# Exploring a minibinder against a DUF7768 domain-containing protein

The target is a bacterial DUF7768 domain-containing protein.

Target sequence: MKIVLIAGPYYSGGDPEKIEYNIRHAEKYAIALANRNIGFFCPHLHTSHFEAKANASEEFYKELDMVIYDRACDGVVLIPGWENSSGARNEERRATERGIPKFFPKSPDDEECLAEIEHWAKK

Starting binder sequence: GMSPTEKLFEALLEAQDAAISTFLYLRRQRHKNGPSDEIDAAIKEIQKVMRAIDAGIAEASEELQ

This is the structural model for those sequences.
């Protein structure tokens, strides 16, 4: 099974409402991939709001996400807003270093991009 | 090389990463030790910094398009 990392903005000034929006935005892409039986890892859903709930350091979360990305993800989906996010840009750079494909859907309904991902995943 | 706007954009992304790290440290202290006027004031200050950095990134990104 091919698995893609979903990469996008999260912190947005540390505003809880904007963080929630970013989590739901990434979730829409996860759902679109699920509807096509495409494997994904969505860090936004995995540890949502843990900055307010847990004692682990940022280093721990960064390492956890990178280990999962490196071990399990065969590609990356860079969602709108990723260009202005240091975290998402780091994940984009990592895809280049690893030589894995990058996909750039314009929206959760970007049927052309979703079809491209699906075609690649089912080879 | 990079243009002056590209150099500024990259510097702002580095600042964003550092500010996020500071924000997460303060949120963790608040969770671990509970709220206080001191920690809440520090969180408000770093959020102000993060918003200013995000605004700068957005402006530089628009210019680069």
């Amino acid at each position: 099974m091919k698995i893609v990392l979903i990469a996008g903005p999260y912190y947005s000034g540390g505003d809880p409402e904007k963080i929630e929006y970013n989590i739901r935005h990434a979730e829409k892409y996860a759902i679109a991939l699920a509807n096509r039986n495409i494997g994904f890892f969505c860090p936004h859903l995995h540890t949502s709001h843990f900055e307010a709930k847990a004692n682990a350091s940022e280093e721990f979360y960064k390492e956890l996400d990178m280990v999962i990305y490196d071990r399990a993800c065969d590609g990356v989906v860079l969602i709108p807003g990723w260009e202005n996010s240091s975290g998402a840009r780091n994940e984009e750079r990592r895809a280049t270093e690893r030589g894995i494909p990058k996909f750039f859907p314009k929206s959760p309904d970007d049927e052309e991009c979703l079809a491209e991902i699906e075609h690649w995943a089912k080879k | 090389g990079m243009s002056p706007t590209e150099k500024l954009f990259e510097a702002l992304l580095e600042a964003q990463d550092a500010a996020i790290s500071t924000f997460l440290y303060l949120r963790r202290q608040r969770h671990k030790n509970g709220p206080s006027d001191e920690i809440d004031a520090a969180i408000k200050e770093i959020q102000k910094v993060m918003r200013a950095i995000d605004a700068g990134i957005a402006e530089a990104s628009e210019e680069l398009q």

All structures and binding effects described here are predicted by computer, and none has been measured in a laboratory.

## The middle of the first helix and the end of the second

What does D17S do in the binder's first helix? It is predicted to boost binding. D17 forms a salt bridge with the target's K62 but also sits near the target's negatively charged E58. The neutral serine only grazes the target's K62 and S86, which suggests that easing the repulsion outweighs losing the bridge. This mutant becomes the template, the best design so far, on which new edits are made.

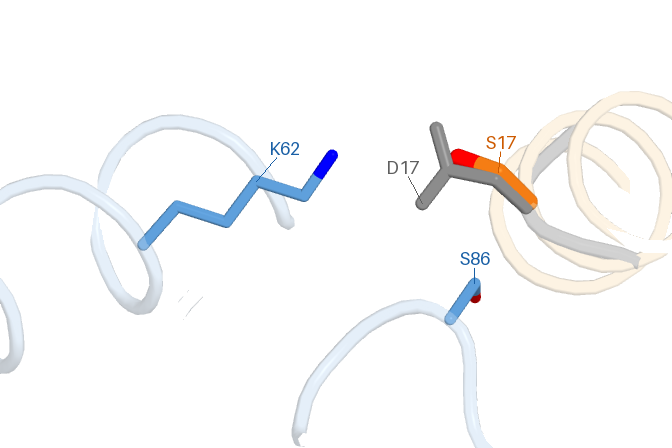
D17S near the target's K62 and S86, with the old side chain in gray, the new one in orange and target residues in blue. Each close-up shows one of several predicted models, with close polar atoms joined by dashes; the text counts only contacts that most of the models share.

How does A58E fare in the second helix? Predicted binding is about the same. Glutamate turns a faint contact with the target's N84 into a hydrogen bond, perhaps one worth little more than its bonds to water. The template keeps A58.

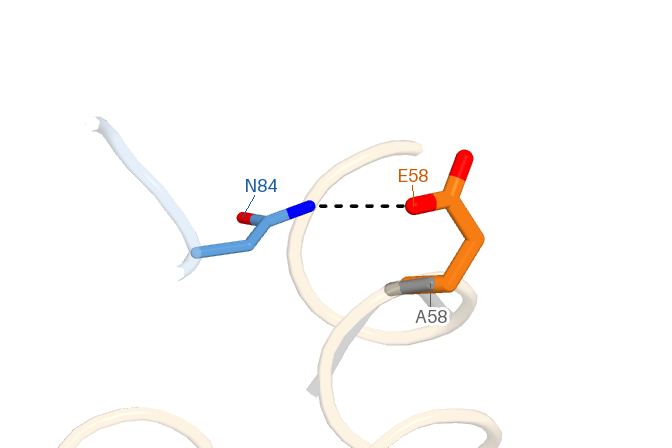
A58E beside the target's N84.

What about T22V, back in the first helix? The edit is predicted to be tolerated, with no clear gain. Neither threonine nor the similarly sized valine makes lasting contact with the target, and the template is unchanged.

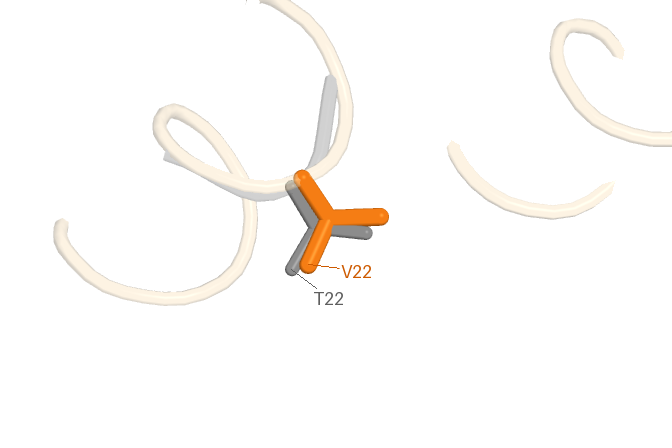
T22V, with no target residue close enough to draw.

## Around the target's N84 and R89

What happens with L13R in the first helix? This mutant is expected to be a far weaker binder. L13 rests against the target's R89, whereas the arginine version cannot be placed reliably on the target. Trading a hydrophobic contact for a positive charge beside another positive charge is a plausible cause. L13 stays.

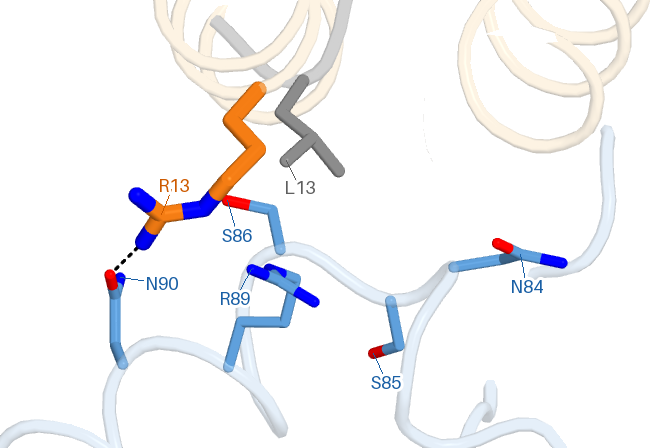
L13R among the target's N84, S85, S86, R89 and N90.

How does the combination F9K+T22V+D37P+E45A perform? The predicted effect is positive, and all four edits enter the template. In the first helix, F9 lies against the target's R89. K9 instead hydrogen bonds to the target's N84 and the backbone of its E83, despite the like charge on R89. The binder's L13 also gains contact with the target's N84, and its R28 with the target's A56. Positions 22, 37 and 45 have no sustained target contact, so F9K is the likeliest contributor, though this mutant does not isolate it.

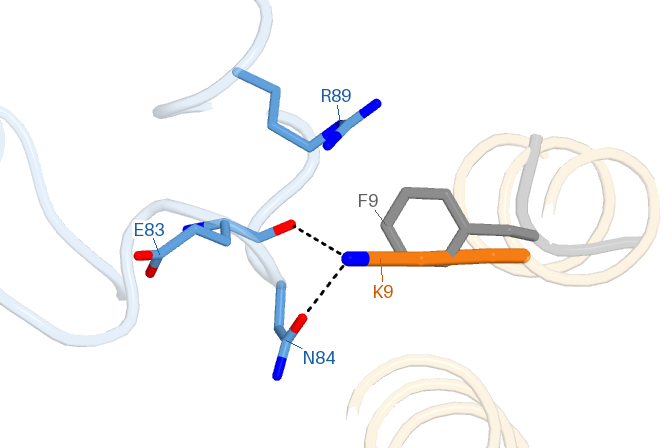
F9K with the target's E83, N84 and R89.

What does L13K do to this template? It is predicted to be severely damaging and is dropped. Leucine now touches both N84 and R89 on the target, while lysine leaves the binder's placement uncertain. As with arginine, a charged side chain seems a poor substitute for a hydrophobic one here.

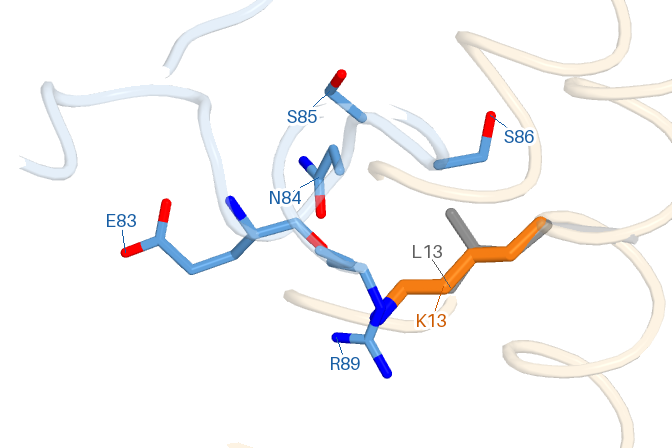
L13K laid onto the earlier design's pose, near the target's E83, N84, S85, S86 and R89.

And S61Y, near the end of the second helix? The predicted effect is neutral, so S61 remains. Serine hydrogen bonds to the target's N84, while tyrosine leans on that residue and neighboring E83. The two kinds of contact appear to be worth about the same.

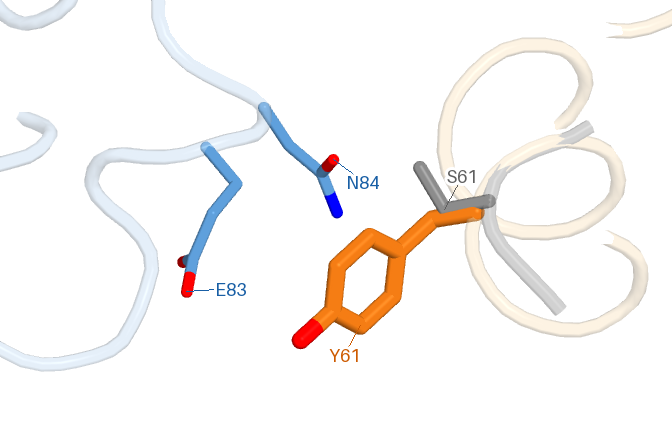
S61Y next to the target's E83 and N84.

## The target's loop from Y11 to D15

How does the first helix respond to I20L? The mutant is a much poorer predicted binder, and I20 is kept. Both side chains sit against the target's Y11, so the contacts do not explain the drop. Isoleucine branches closer to the backbone than leucine does, and that shape may matter.

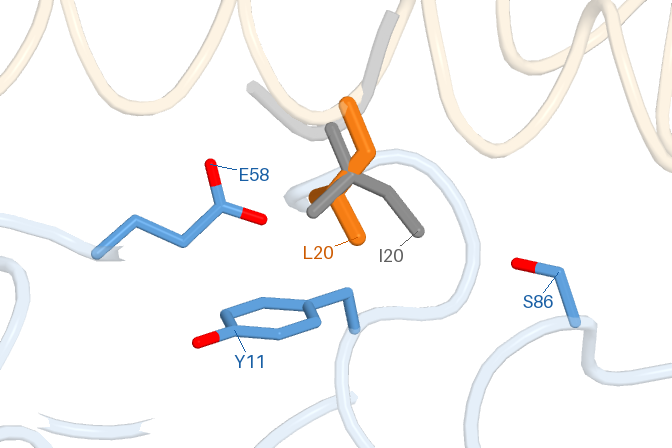
I20L with the target's Y11, E58 and S86.

What follows from D54Y in the second helix? It is predicted to diminish binding sharply. D54 hydrogen bonds to the backbone of the target's G13, and tyrosine gives this up to lie against the target's S12. The binder's R51 gains contact with G13, but its K9 loses the bond to the target's N84. A small hydrogen bond acceptor probably suits this loop better than a bulky ring, and D54 stays.

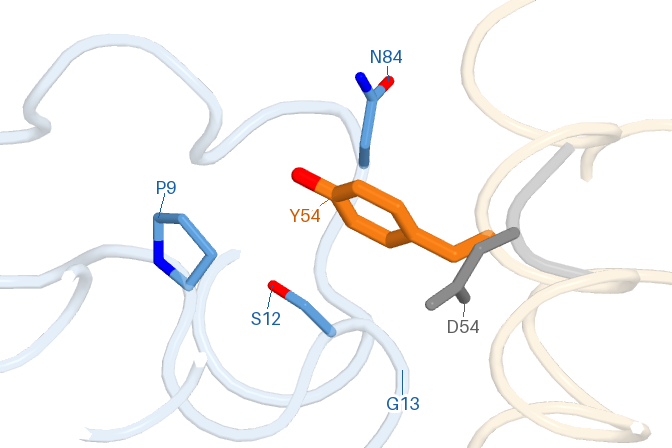
D54Y near the target's P9, S12, G13 and N84.

Where does K9Y+F23T+L24F+D54L lead? The predicted effect is strongly negative, and the set is discarded. Y9 keeps the bond to the target's E83 backbone but swaps the target's N84 for R89 as a bonding partner. T23 loses the target's G14, F24 leaves the target's Y11 while gaining its S57 and Y61, and L54 lacks the bond to the target's G13.

Elsewhere, the binder's R27 gains a salt bridge with the target's E51, while its Q47 stops bonding to the target's G14. A loosened hold on the loop could explain the result, but no single edit can be blamed.

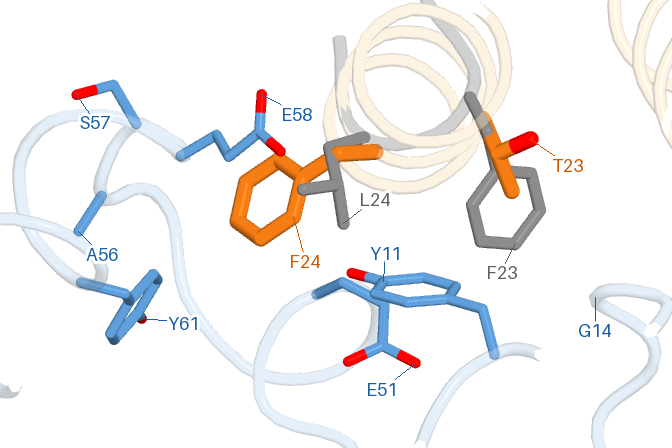
L24F and F23T with target residues including Y11, G14, E51, E58 and Y61.

What is the effect of M50Q in the second helix? This mutant is expected to be a weaker binder. Methionine covers the target's G13 and G14, whereas glutamine reaches only G13, and the binder's R28 loses contact with the target's A56. A flexible, nonpolar side chain may settle better over these glycines. The template retains M50.

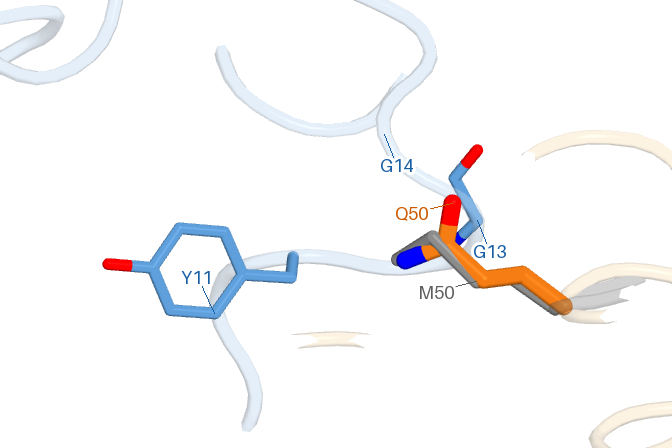
M50Q beside the target's Y11, G13 and G14.

How does E10R+K32R+Q47M+R51L, spanning both helices, compare? It is predicted to be highly damaging and is not adopted. E10R removes a salt bridge with the target's R89, Q47M removes a hydrogen bond to the target's G14 backbone, and K32R loosens contact with the target's N55. L51 does sit more snugly against the target's G13. The lost polar interactions are likely culprits, although the edits cannot be judged separately.

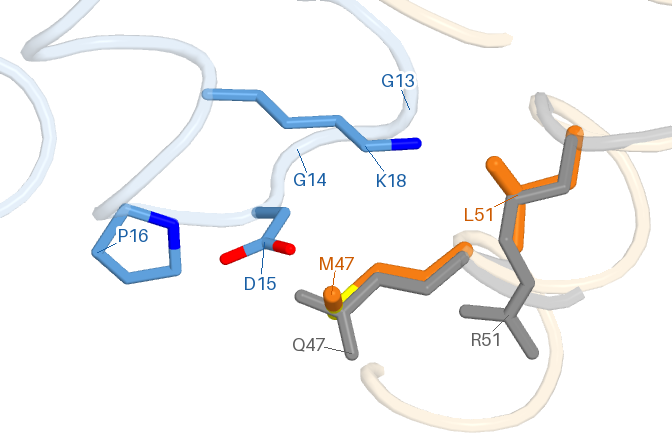
Q47M and R51L near the target's G13, G14, D15, P16 and K18.

## Near the binder's turn and the target's E51 and A52

What comes of P37D, which restores the original residue at the start of the second helix? Predicted binding is essentially unchanged, and P37 stays. Neither residue holds a contact with the target. Since T22V alone is also neutral, the earlier four-edit gain probably owes more to F9K or E45A.

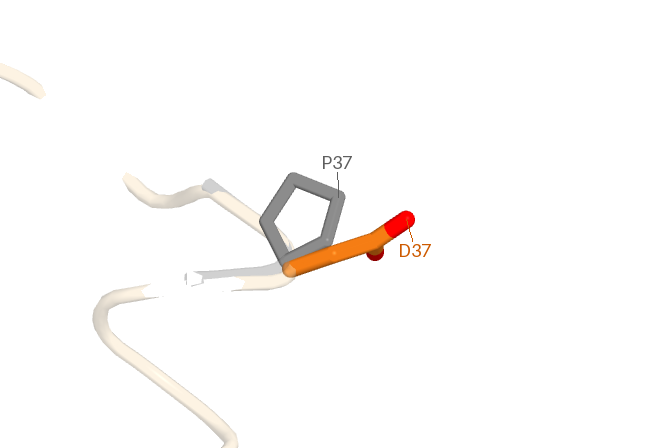
P37D, with no target residue near enough to show.

What does R27M do, late in the first helix? It is predicted to be advantageous and joins the template. Arginine only brushes the target's E51 and A52, while methionine nestles against both, though the binder's R28 loses the target's A56. Even beside an acidic residue, close nonpolar contact may be worth more than a loosely placed positive charge.

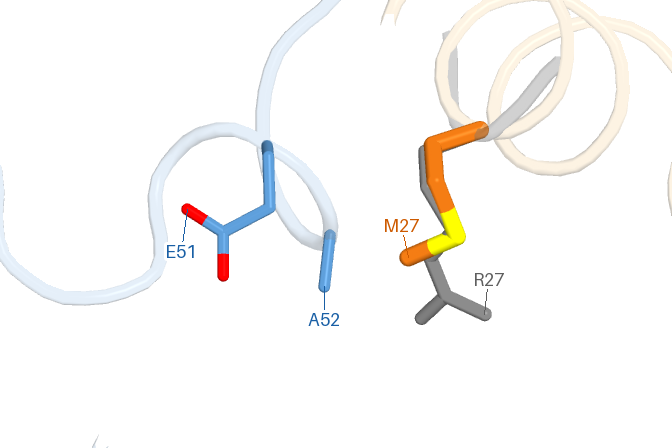
R27M with the target's E51 and A52.

## The flanks at the target's N84 and N55

How does A58E behave with M27 in place? Again the predicted effect is neutral, and the edit is left out. This time glutamate, like alanine, merely skims the target's N84. The binder's K32 also loses contact with the target's N55, at no evident cost.

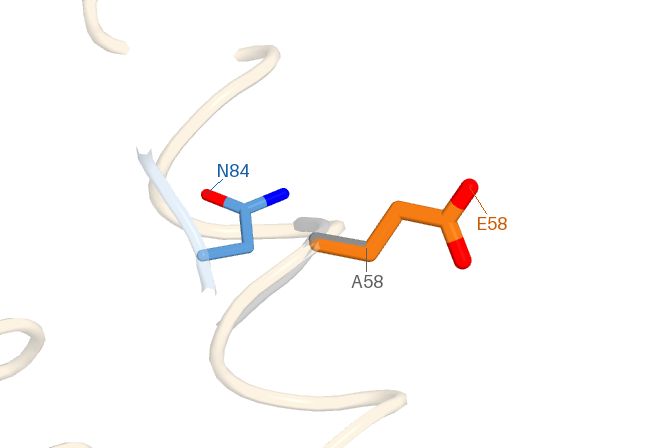
A58E and the target's N84.

What about L13Q, with its uncharged polar side chain? It is predicted to diminish binding greatly, so L13 remains. Glutamine hydrogen bonds to the target's R89 and E83 backbone, but leucine's contact with the target's N84 disappears, as do the bonds from the binder's K9 to E83 and N84. Charge alone therefore cannot explain this position. All three substitutions are consistent with a need for hydrophobic contact.

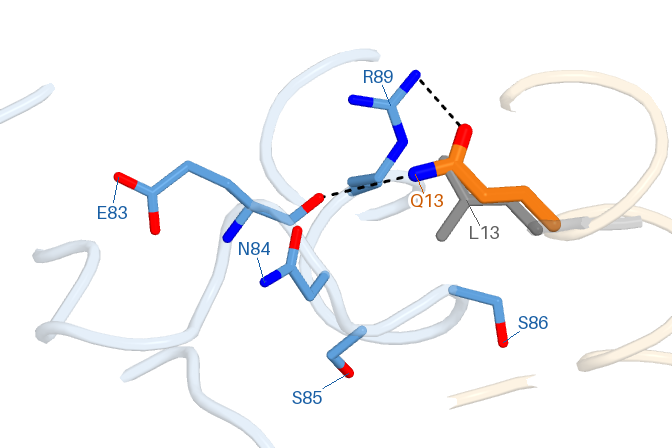
L13Q among the target's E83, N84, S85, S86 and R89.

How does K32F fare at the end of the first helix? The mutant is a poorer predicted binder, and K32 is kept. Both residues rest on the target's N55, so the contacts offer no clear reason.

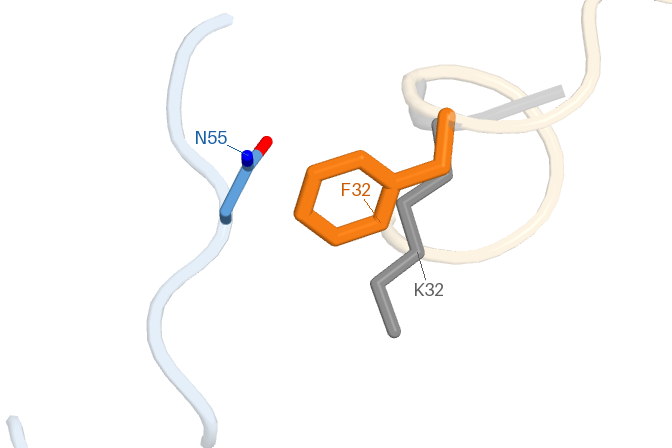
K32F beside the target's N55.

## The whole interface

The best design carries F9K+D17S+T22V+R27M+D37P+E45A. It has a confidently modelled interface and is expected to be a far stronger binder than the starting design.

Final binder sequence: GMSPTEKLKEALLEAQSAAISVFLYLMRQRHKNGPSPEIDAAIKAIQKVMRAIDAGIAEASEELQ

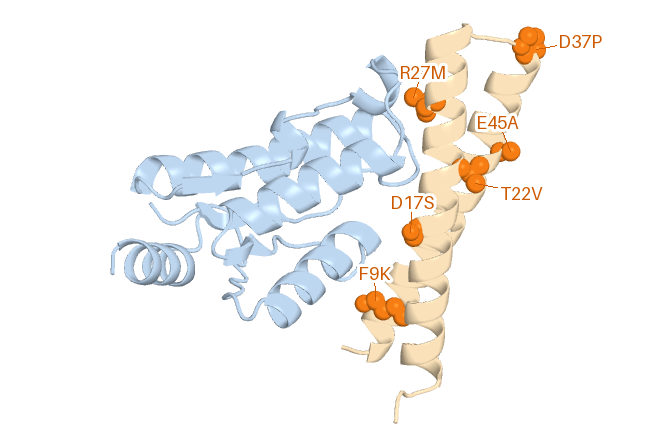
The final complex, with the target in pale blue, the binder in pale orange and side chains that differ from the start as orange spheres.

The predictions favor a hydrophobic stripe along the binder's first helix: L13 against the target's N84 and R89, then I20, F23 and L24 around its Y11, and M27 against its E51 and A52. Position 17 does better with a small neutral residue than with an acid near the target's E58.

On the target's G13 and G14, the favored arrangement is the binder's nonpolar M50 flanked by Q47 and D54, both hydrogen bonding to the loop's backbone. Across the target's E83 to R89, the binder's K9 and Q16 supply hydrogen bonds and E10 a salt bridge. Q16 is never varied, nor are the binder's contacting S21, R28, H31 and I57, so their importance is untested.

The predictions argue against polar or charged residues at binder position 13, leucine at 20, phenylalanine at 32, glutamine at 50 and a bulky replacement for D54. They also caution that a new hydrogen bond need not help, especially when it comes at the expense of existing contacts.